A minibinder and its mutants against a VOC domain-containing protein

The binder covers a stretch of beta sheet and the neighbouring loops on its target, a VOC domain-containing protein from the Terrabacteria group. Two helices of the 78-residue minibinder lie across this mix of aromatic, aliphatic and charged side chains. All structures and binding effects here are computed, not measured, and may be mistaken.

Target sequence: MALTISHTFIAVHDHDAALAFYRDALGLEVSKDVSYEGMRWVSLRPQAQPELEIVLEPPAADPNTSAADRAVLTDLLAKGLLRGVIFATDDCDATYERVAASGAEVVQEPMDQHYGVRDCAFRDPSGNLIRFTQAKQA

Starting binder sequence: NKAIEILQKIVKDISRKNMREYTFAFFETIGDYKQKVRKKGEPPSEEEKRVIEEMEELGKKFVKKWRKHQKEVDREHQ

In silico complex, binder last:
């Protein structure tokens, strides 16, 4: 059995703000952008992983989610308690400088971790934690 | 048109059990079609324009059903 991840989902409040981060700062390529009556889904692909789609979707995109649960999800997102994604990078410091220049909220400046990586982290415009990790050579 | 047939079936068959997957499939089907048209590198044909226009109407209908369902769920949890 050979499994790959074809799609991963990131909840966003404002797709245009999200595109400023994911497309413009991170350099991801938009593959799909579909909107009807205020509902919007945007898919992006990393250039190095064109088979993977990162889907920017509305919070609580399942209409079976109650109003109370939607409020909880929205609150957790704004507090940065929902996990986003980790991107691998060949150059953590260069990635940091580019993303920081976009004005994104810095969570962690580049640092060497004792477990063998150099990483940094940001909040996207919706509050998602986005980490960039450079593997250190052994 | 295969994409229109898929979208029409989704709108017809969407229900509580399949709402999450059918919502994504709906938007994905439209996105795939529009991307295919864009990647030609030339203006859409008249048939492609008609298909995209029909997708617009199906999209409006789908979102209306989606929001109606959300309101029903909200009433159940009052």
């Amino acid at each position: 059995m050979a499994l790959t991840i074809s799609h991963t989902f990131i909840a966003v409040h404002d797709h245009d703000a999200a595109l400023a981060f994911y497309r413009d700062a991170l350099g991801l390529e938009v593959s799909k952008d579909v909107s009807y009556e205020g509902m919007r889904w945007v898919s992006l692909r990393p250039q190095a992983q064109p088979e993977l789609e990162i889907v920017l979707e509305p919070p609580a995109a399942d209409p079976n989610t109650s109003a109370a649960d939607r409020a909880v999800l929205t609150d957790l997102l704004a507090k940065g308690l929902l996990r986003g994604v980790i991107f691998a990078t060949d150059d953590c410091d260069a990635t940091y400088e580019r993303v920081a220049a976009s004005g994104a909220e810095v969570v962690q400046e580049p640092m060497d971790q004792h477990y063998g990586v150099r990483d940094c982290a940001f909040r996207d415009p919706s509050g998602n934690l986005i980490r960039f990790t450079q593997a250190k050579q052994a | 048109n295969k994409a229109i047939e898929i979208l029409q079936k989704i709108v017809k068959d969407i229900s509580r059990k399949n709402m999450r997957e059918y919502t994504f499939a709906f938007f994905e089907t439209i996105g795939d079609y529009k991307q295919k048209v864009r990647k030609k590198g030339e203006p859409p044909s008249e048939e492609e324009k008609r298909v995209i226009e029909e997708m617009e109407e199906l999209g409006k209908k789908f979102v209306k059903k989606w929001r109606k369902h959300q309101k029903e769920v909200d009433r159940e949890h009052q």

The first mutant is I30A/Q35E, in helix 2. Binder I30 rests on target V34 and Y36, while binder Q35 hydrogen bonds to the backbone of target S31. Owing to this pair, the complex is predicted to strengthen, and the mutant becomes the running best. E35 trades the hydrogen bond for salt bridges with target K32 and R45, though it lies near target E53. A30 keeps target Y36, which binder F26 and K34 now reach too. Charge pairing or extra room could be responsible, but the two mutations are not tested separately.

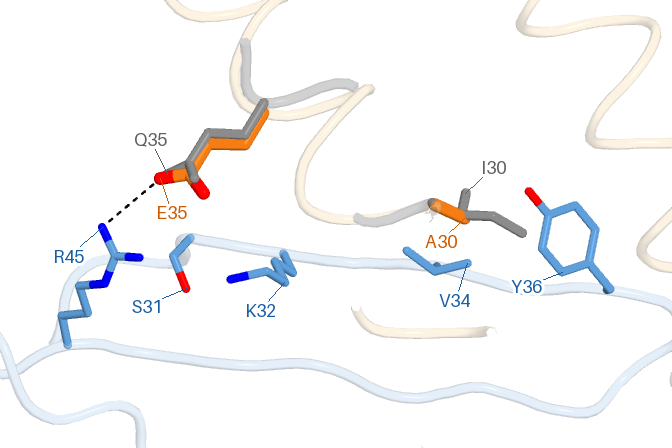
I30A/Q35E beside target S31, K32, V34, Y36 and R45, with old side chains gray, new ones orange and target residues blue. Each close-up shows one of several predicted models, with close polar atoms joined by dashes; the discussion ignores those that don't recur across predictions.

In F26Q/R67D, binder F26 starts against target Y36, and R67, in helix 3, hydrogen bonds to the backbone of target E37. With both mutations installed, the design is expected to prove a far inferior binder. Q26 still touches Y36, but D67 has no steady partner, and binder A30 and K34 lose Y36. The missing ring, the missing hydrogen bond or both may be to blame.

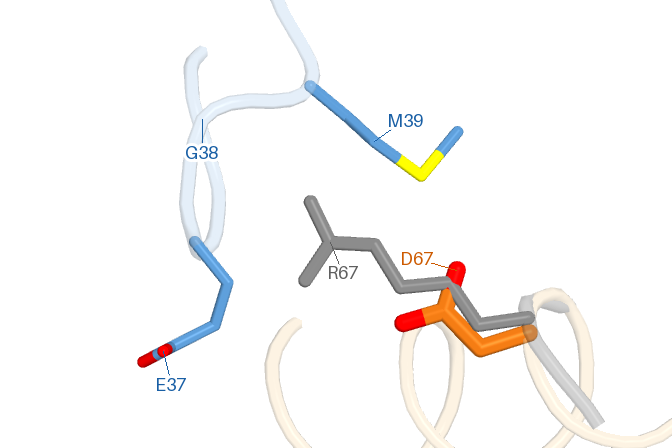
R67D with target E37, G38 and M39.

H69I changes a helix 3 histidine that leans on target P63 and hydrogen bonds to target N64. When it is applied, predicted binding should persist about unchanged, so the running best stays. The isoleucine makes no steady contact, which suggests that the histidine's interactions contribute little.

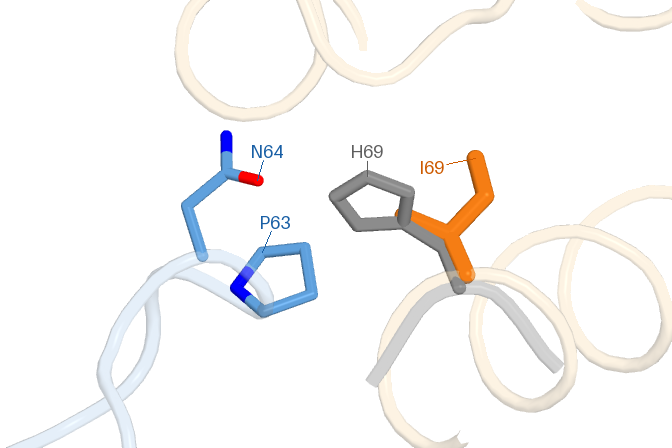
H69I with target P63 and N64.

G31Y puts a ring on helix 2 where glycine only grazes target K32 and V34. In this variant, the modelled bond with the target is far weaker than in the running best. The tyrosine touches target S31, K32 and V34 and hydrogen bonds to the S31 backbone, but binder D32 loses its salt bridge to target K32. The ring probably crowds a spot where helix and strand sit close together.

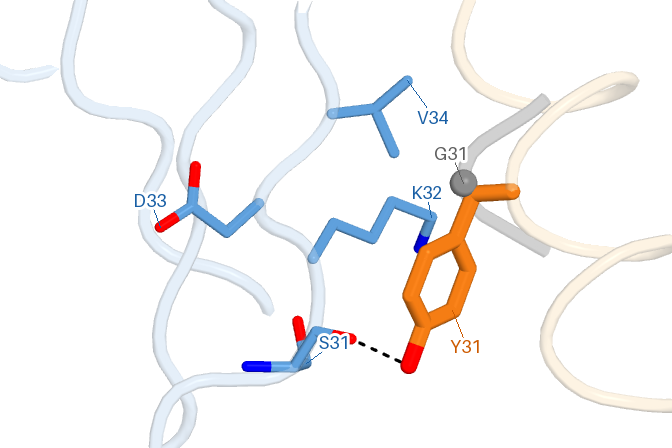
G31Y with target S31, K32, D33 and V34.

M55V alters a helix 3 methionine that just brushes target Y36. Here, predicted binding suffers. Valine is equally marginal at the interface, but binder K34 loses its hydrogen bond to Y36. The effect may be indirect, since a short, beta-branched side chain can support a helix and its neighbours less well.

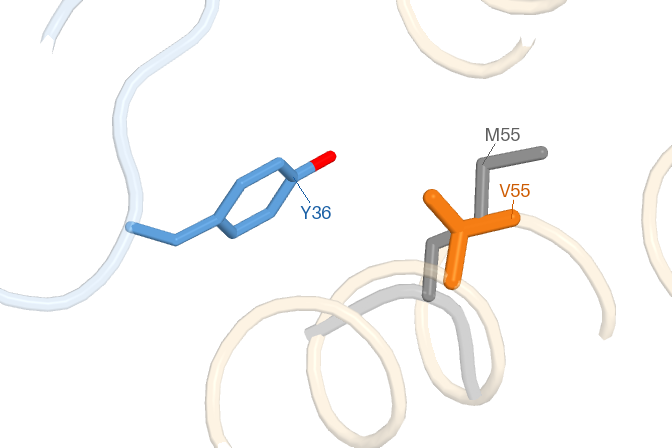
M55V with target Y36.

G31K gives a long, positive side chain to the binder glycine near target K32 and V34. Owing to this mutation, the modelled complex weakens greatly. The lysine presses against the like-charged target K32, and binder R16 loses its backbone hydrogen bond to target N64. Repulsion may contribute, but the uncharged tyrosine fares badly too, pointing to bulk as the shared problem.

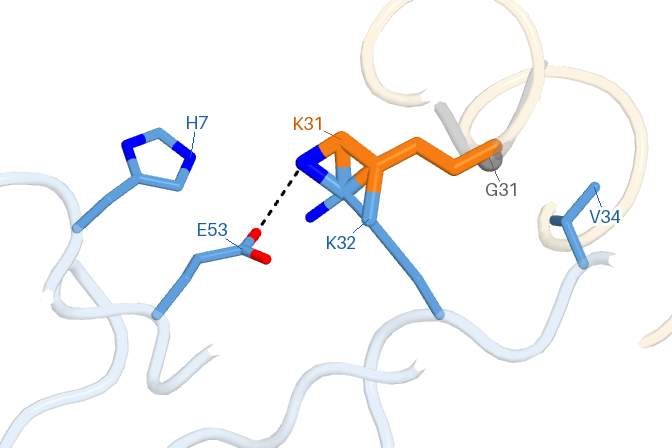
G31K with target H7, K32, V34 and E53.

M19A shortens a helix 2 residue that lies on target P63. With alanine installed, the design is predicted to be a superior binder, and the mutation is carried forward. A19 still touches P63, while binder W66, Q70 and V73 gain contacts with target D62, P63 and S66, respectively. The smaller side chain seems to let this target loop settle against helix 3.

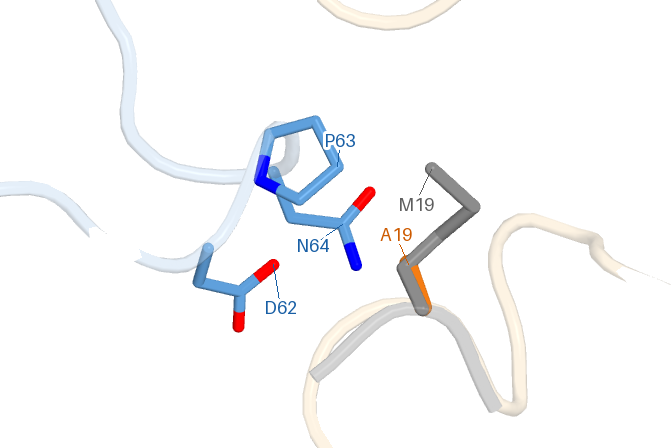
M19A with target D62, P63 and N64.

G31N/V73L changes both the glycine facing target K32 and V34 and a helix 3 valine that touches target N64 and S66. When the pair is applied, the computed hold on the target weakens sharply. N31 hydrogen bonds to the backbone of target D33 and V34, yet binder E35 loses its salt bridge to target K32. L73 keeps only N64. Crowding at position 31 would fit the other glycine replacements, although the leucine may share the blame.

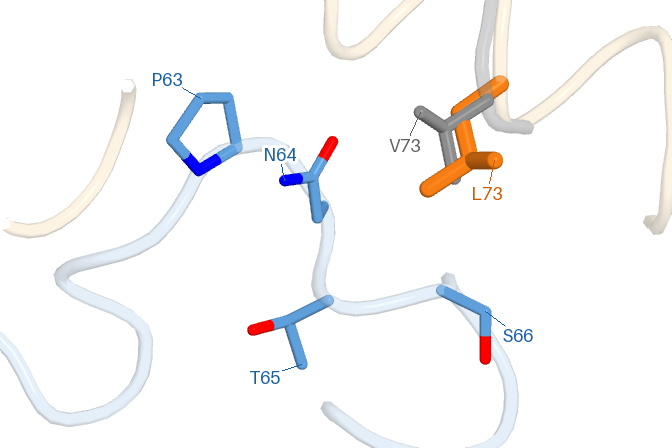
V73L with target P63, N64, T65 and S66.

R16Y sits in a binder loop whose backbone hydrogen bonds to target N64. In this variant, predicted binding is about as strong as in the running best, which keeps its arginine. Tyrosine retains the bond and also lies against N64. A bond made by the backbone plausibly depends little on the side chain.

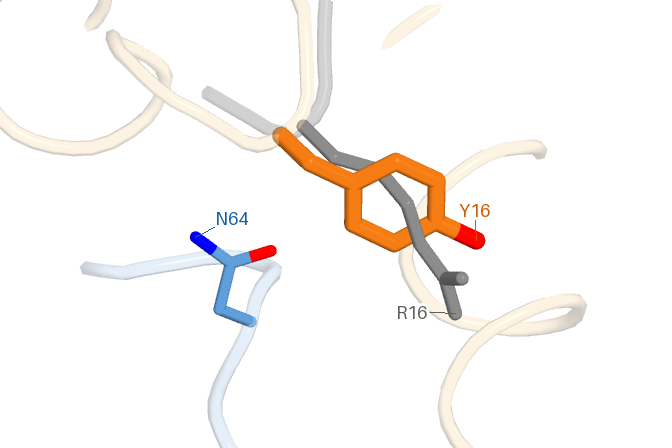
R16Y with target N64.

K39M removes a positive charge on helix 2 that lies close to target R45. As for the result, computed binding is essentially unaffected, and the mutation is not kept. The like-charge pairing disappears, but the methionine finds no steady contact. The repulsion is probably mild to begin with.

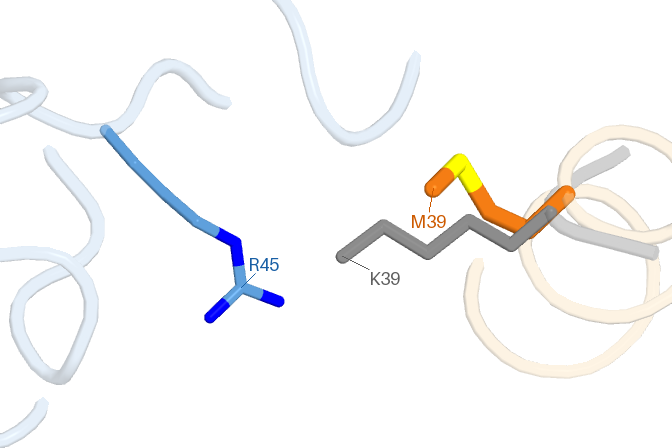
K39M with target R45.

Q70R replaces a helix 3 glutamine that touches target P63 and R70. After this change, the complex is predicted to stay about as stable as before, so glutamine remains. The new arginine hydrogen bonds to the backbone of target A60, D62 and P63. It also sits near the positive target R70, and binder D74 loses its hydrogen bond to target A67, so gains and costs may cancel.

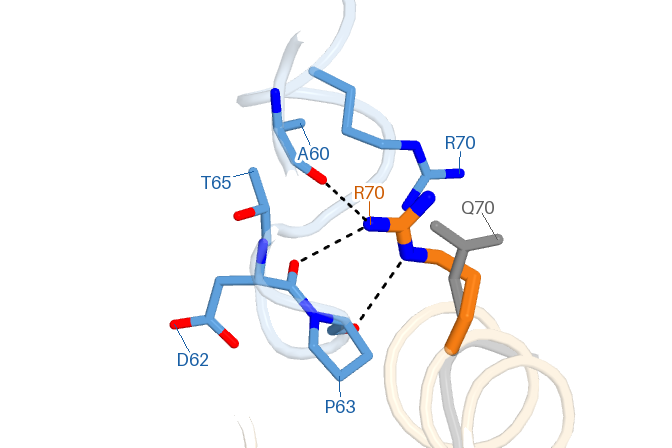
Binder Q70R with target A60, D62, P63, T65 and R70.

H69S puts a small polar residue in place of the histidine on target P63 and N64. With serine installed, the design is expected to be an equivalent binder, and it is set aside. Serine only skims P63 and has no bond to N64, again suggesting that this hydrogen bond is dispensable.

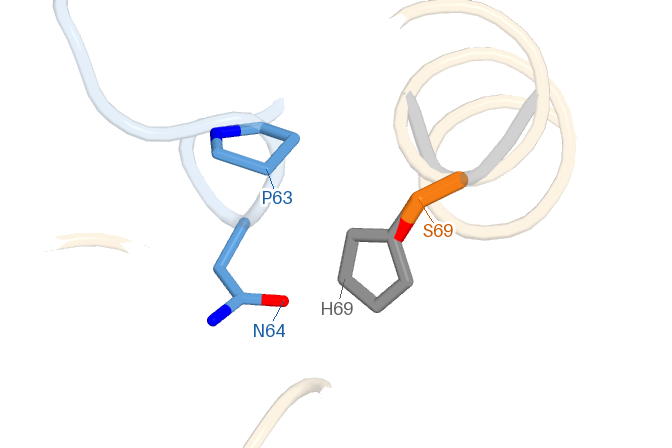
H69S with target P63 and N64.

F27Y adds a hydroxyl to the helix 2 ring nestled among target V34, Y36, M39 and W41. When it is applied, predicted affinity holds roughly steady, and phenylalanine stays. Tyrosine keeps those neighbours and hydrogen bonds to the backbone of target M39. That bond may only repay the cost of taking the hydroxyl out of water.

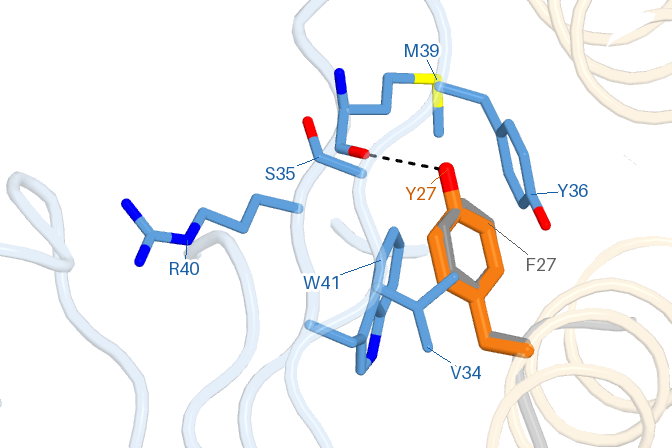
F27Y with target V34, Y36, M39 and W41.

H69I is now tried on a design carrying M19A, again replacing the histidine that contacts target P63 and N64. In this variant, the modelled bond with the target is stronger than in the running best, and the mutation is kept. The isoleucine gives up the N64 hydrogen bond but this time rests on P63, a suitable nonpolar partner. M19A may have brought the proline within reach, although variation between predictions could also contribute.

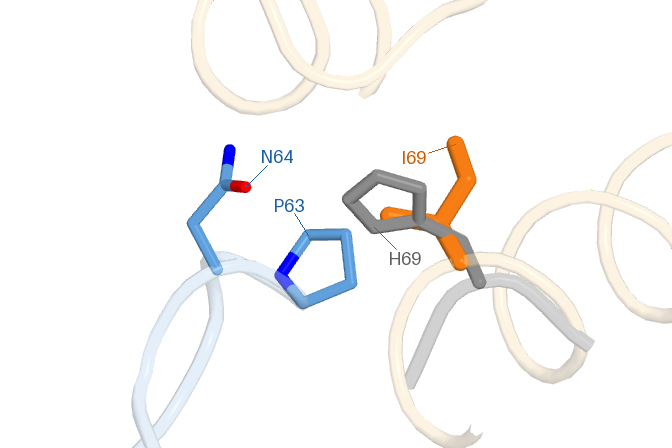
H69I beside target P63 and N64.

A30V enlarges the helix 2 alanine lying on target Y36. For this mutation, predicted binding is little affected, so alanine stays. Valine also reaches target V34, as the original isoleucine does, but binder K34 loses its hydrogen bond to Y36 and binder E35 leaves target S31. The exchange looks about even.

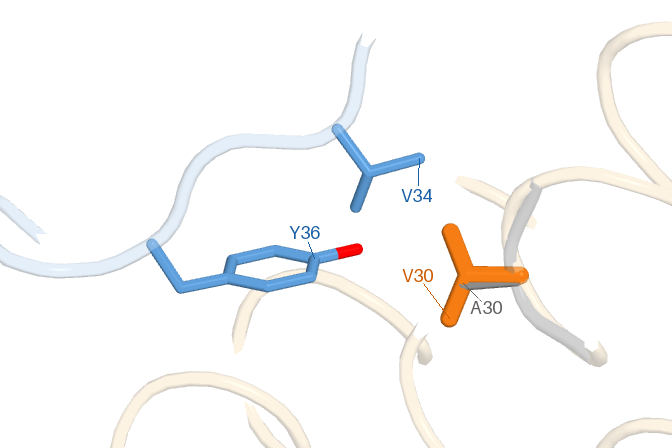
A30V with target V34 and Y36.

F27W enlarges the binder ring that meets target V34, Y36, M39 and W41. Following this swap, the modelled complex holds about as well as before, and the running best is unchanged. Tryptophan keeps these contacts and hydrogen bonds to the V34 backbone. The patch appears to accept aromatic rings of different sizes without rewarding an added polar bond.

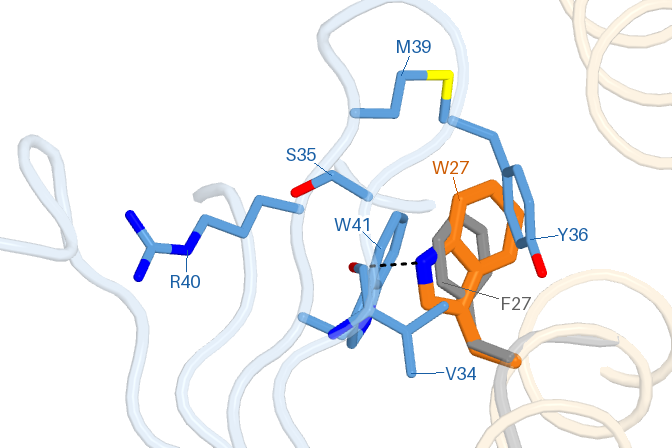
F27W with target V34, Y36, M39 and W41.

D32E lengthens the helix 2 acid that forms a salt bridge with target K32. With glutamate installed, the design is predicted to be a comparable binder, and aspartate is retained. E32 touches K32 without bridging to it, while binder E28 takes up the salt bridge, probably compensating.

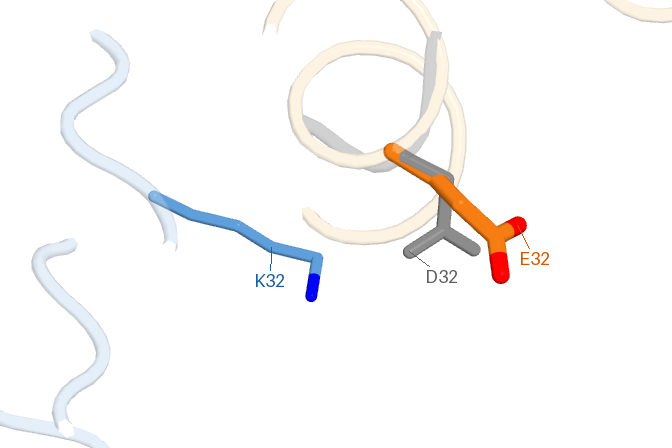
Binder D32E with target K32.

The best design overall carries M19A/I30A/Q35E/H69I. It is predicted to bind far better than the start, and its interface is modelled with confidence.

Final binder sequence: NKAIEILQKIVKDISRKNAREYTFAFFETAGDYKEKVRKKGEPPSEEEKRVIEEMEELGKKFVKKWRKIQKEVDREHQ

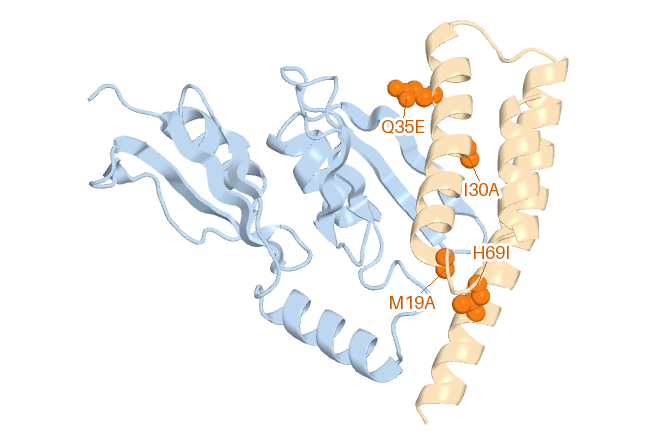
The whole final complex, with the target pale blue, the binder pale orange and the side chains that differ from the start as orange spheres.

Over the target's sheet, the predictions favor an aromatic residue at binder position 27, where phenylalanine, tyrosine and tryptophan serve alike against target V34, Y36, M39 and W41. They favor glycine at 31 and a modest nonpolar residue at 30, with acids at 32 and 35 facing the positive patch of target K32 and R45. Against the loop around target P63, they favor alanine at 19 and, alongside it, isoleucine at 69. Binder F24, V63, W66 and D74 also carry the modelled interface, though no mutant tests them.

The predictions argue against adding bulk at binder position 31, swapping M55 for valine, or giving up F26 and R67 together. Extra hydrogen bonds to the target's backbone bring no predicted gain on their own, so a close, uncrowded fit appears to matter more.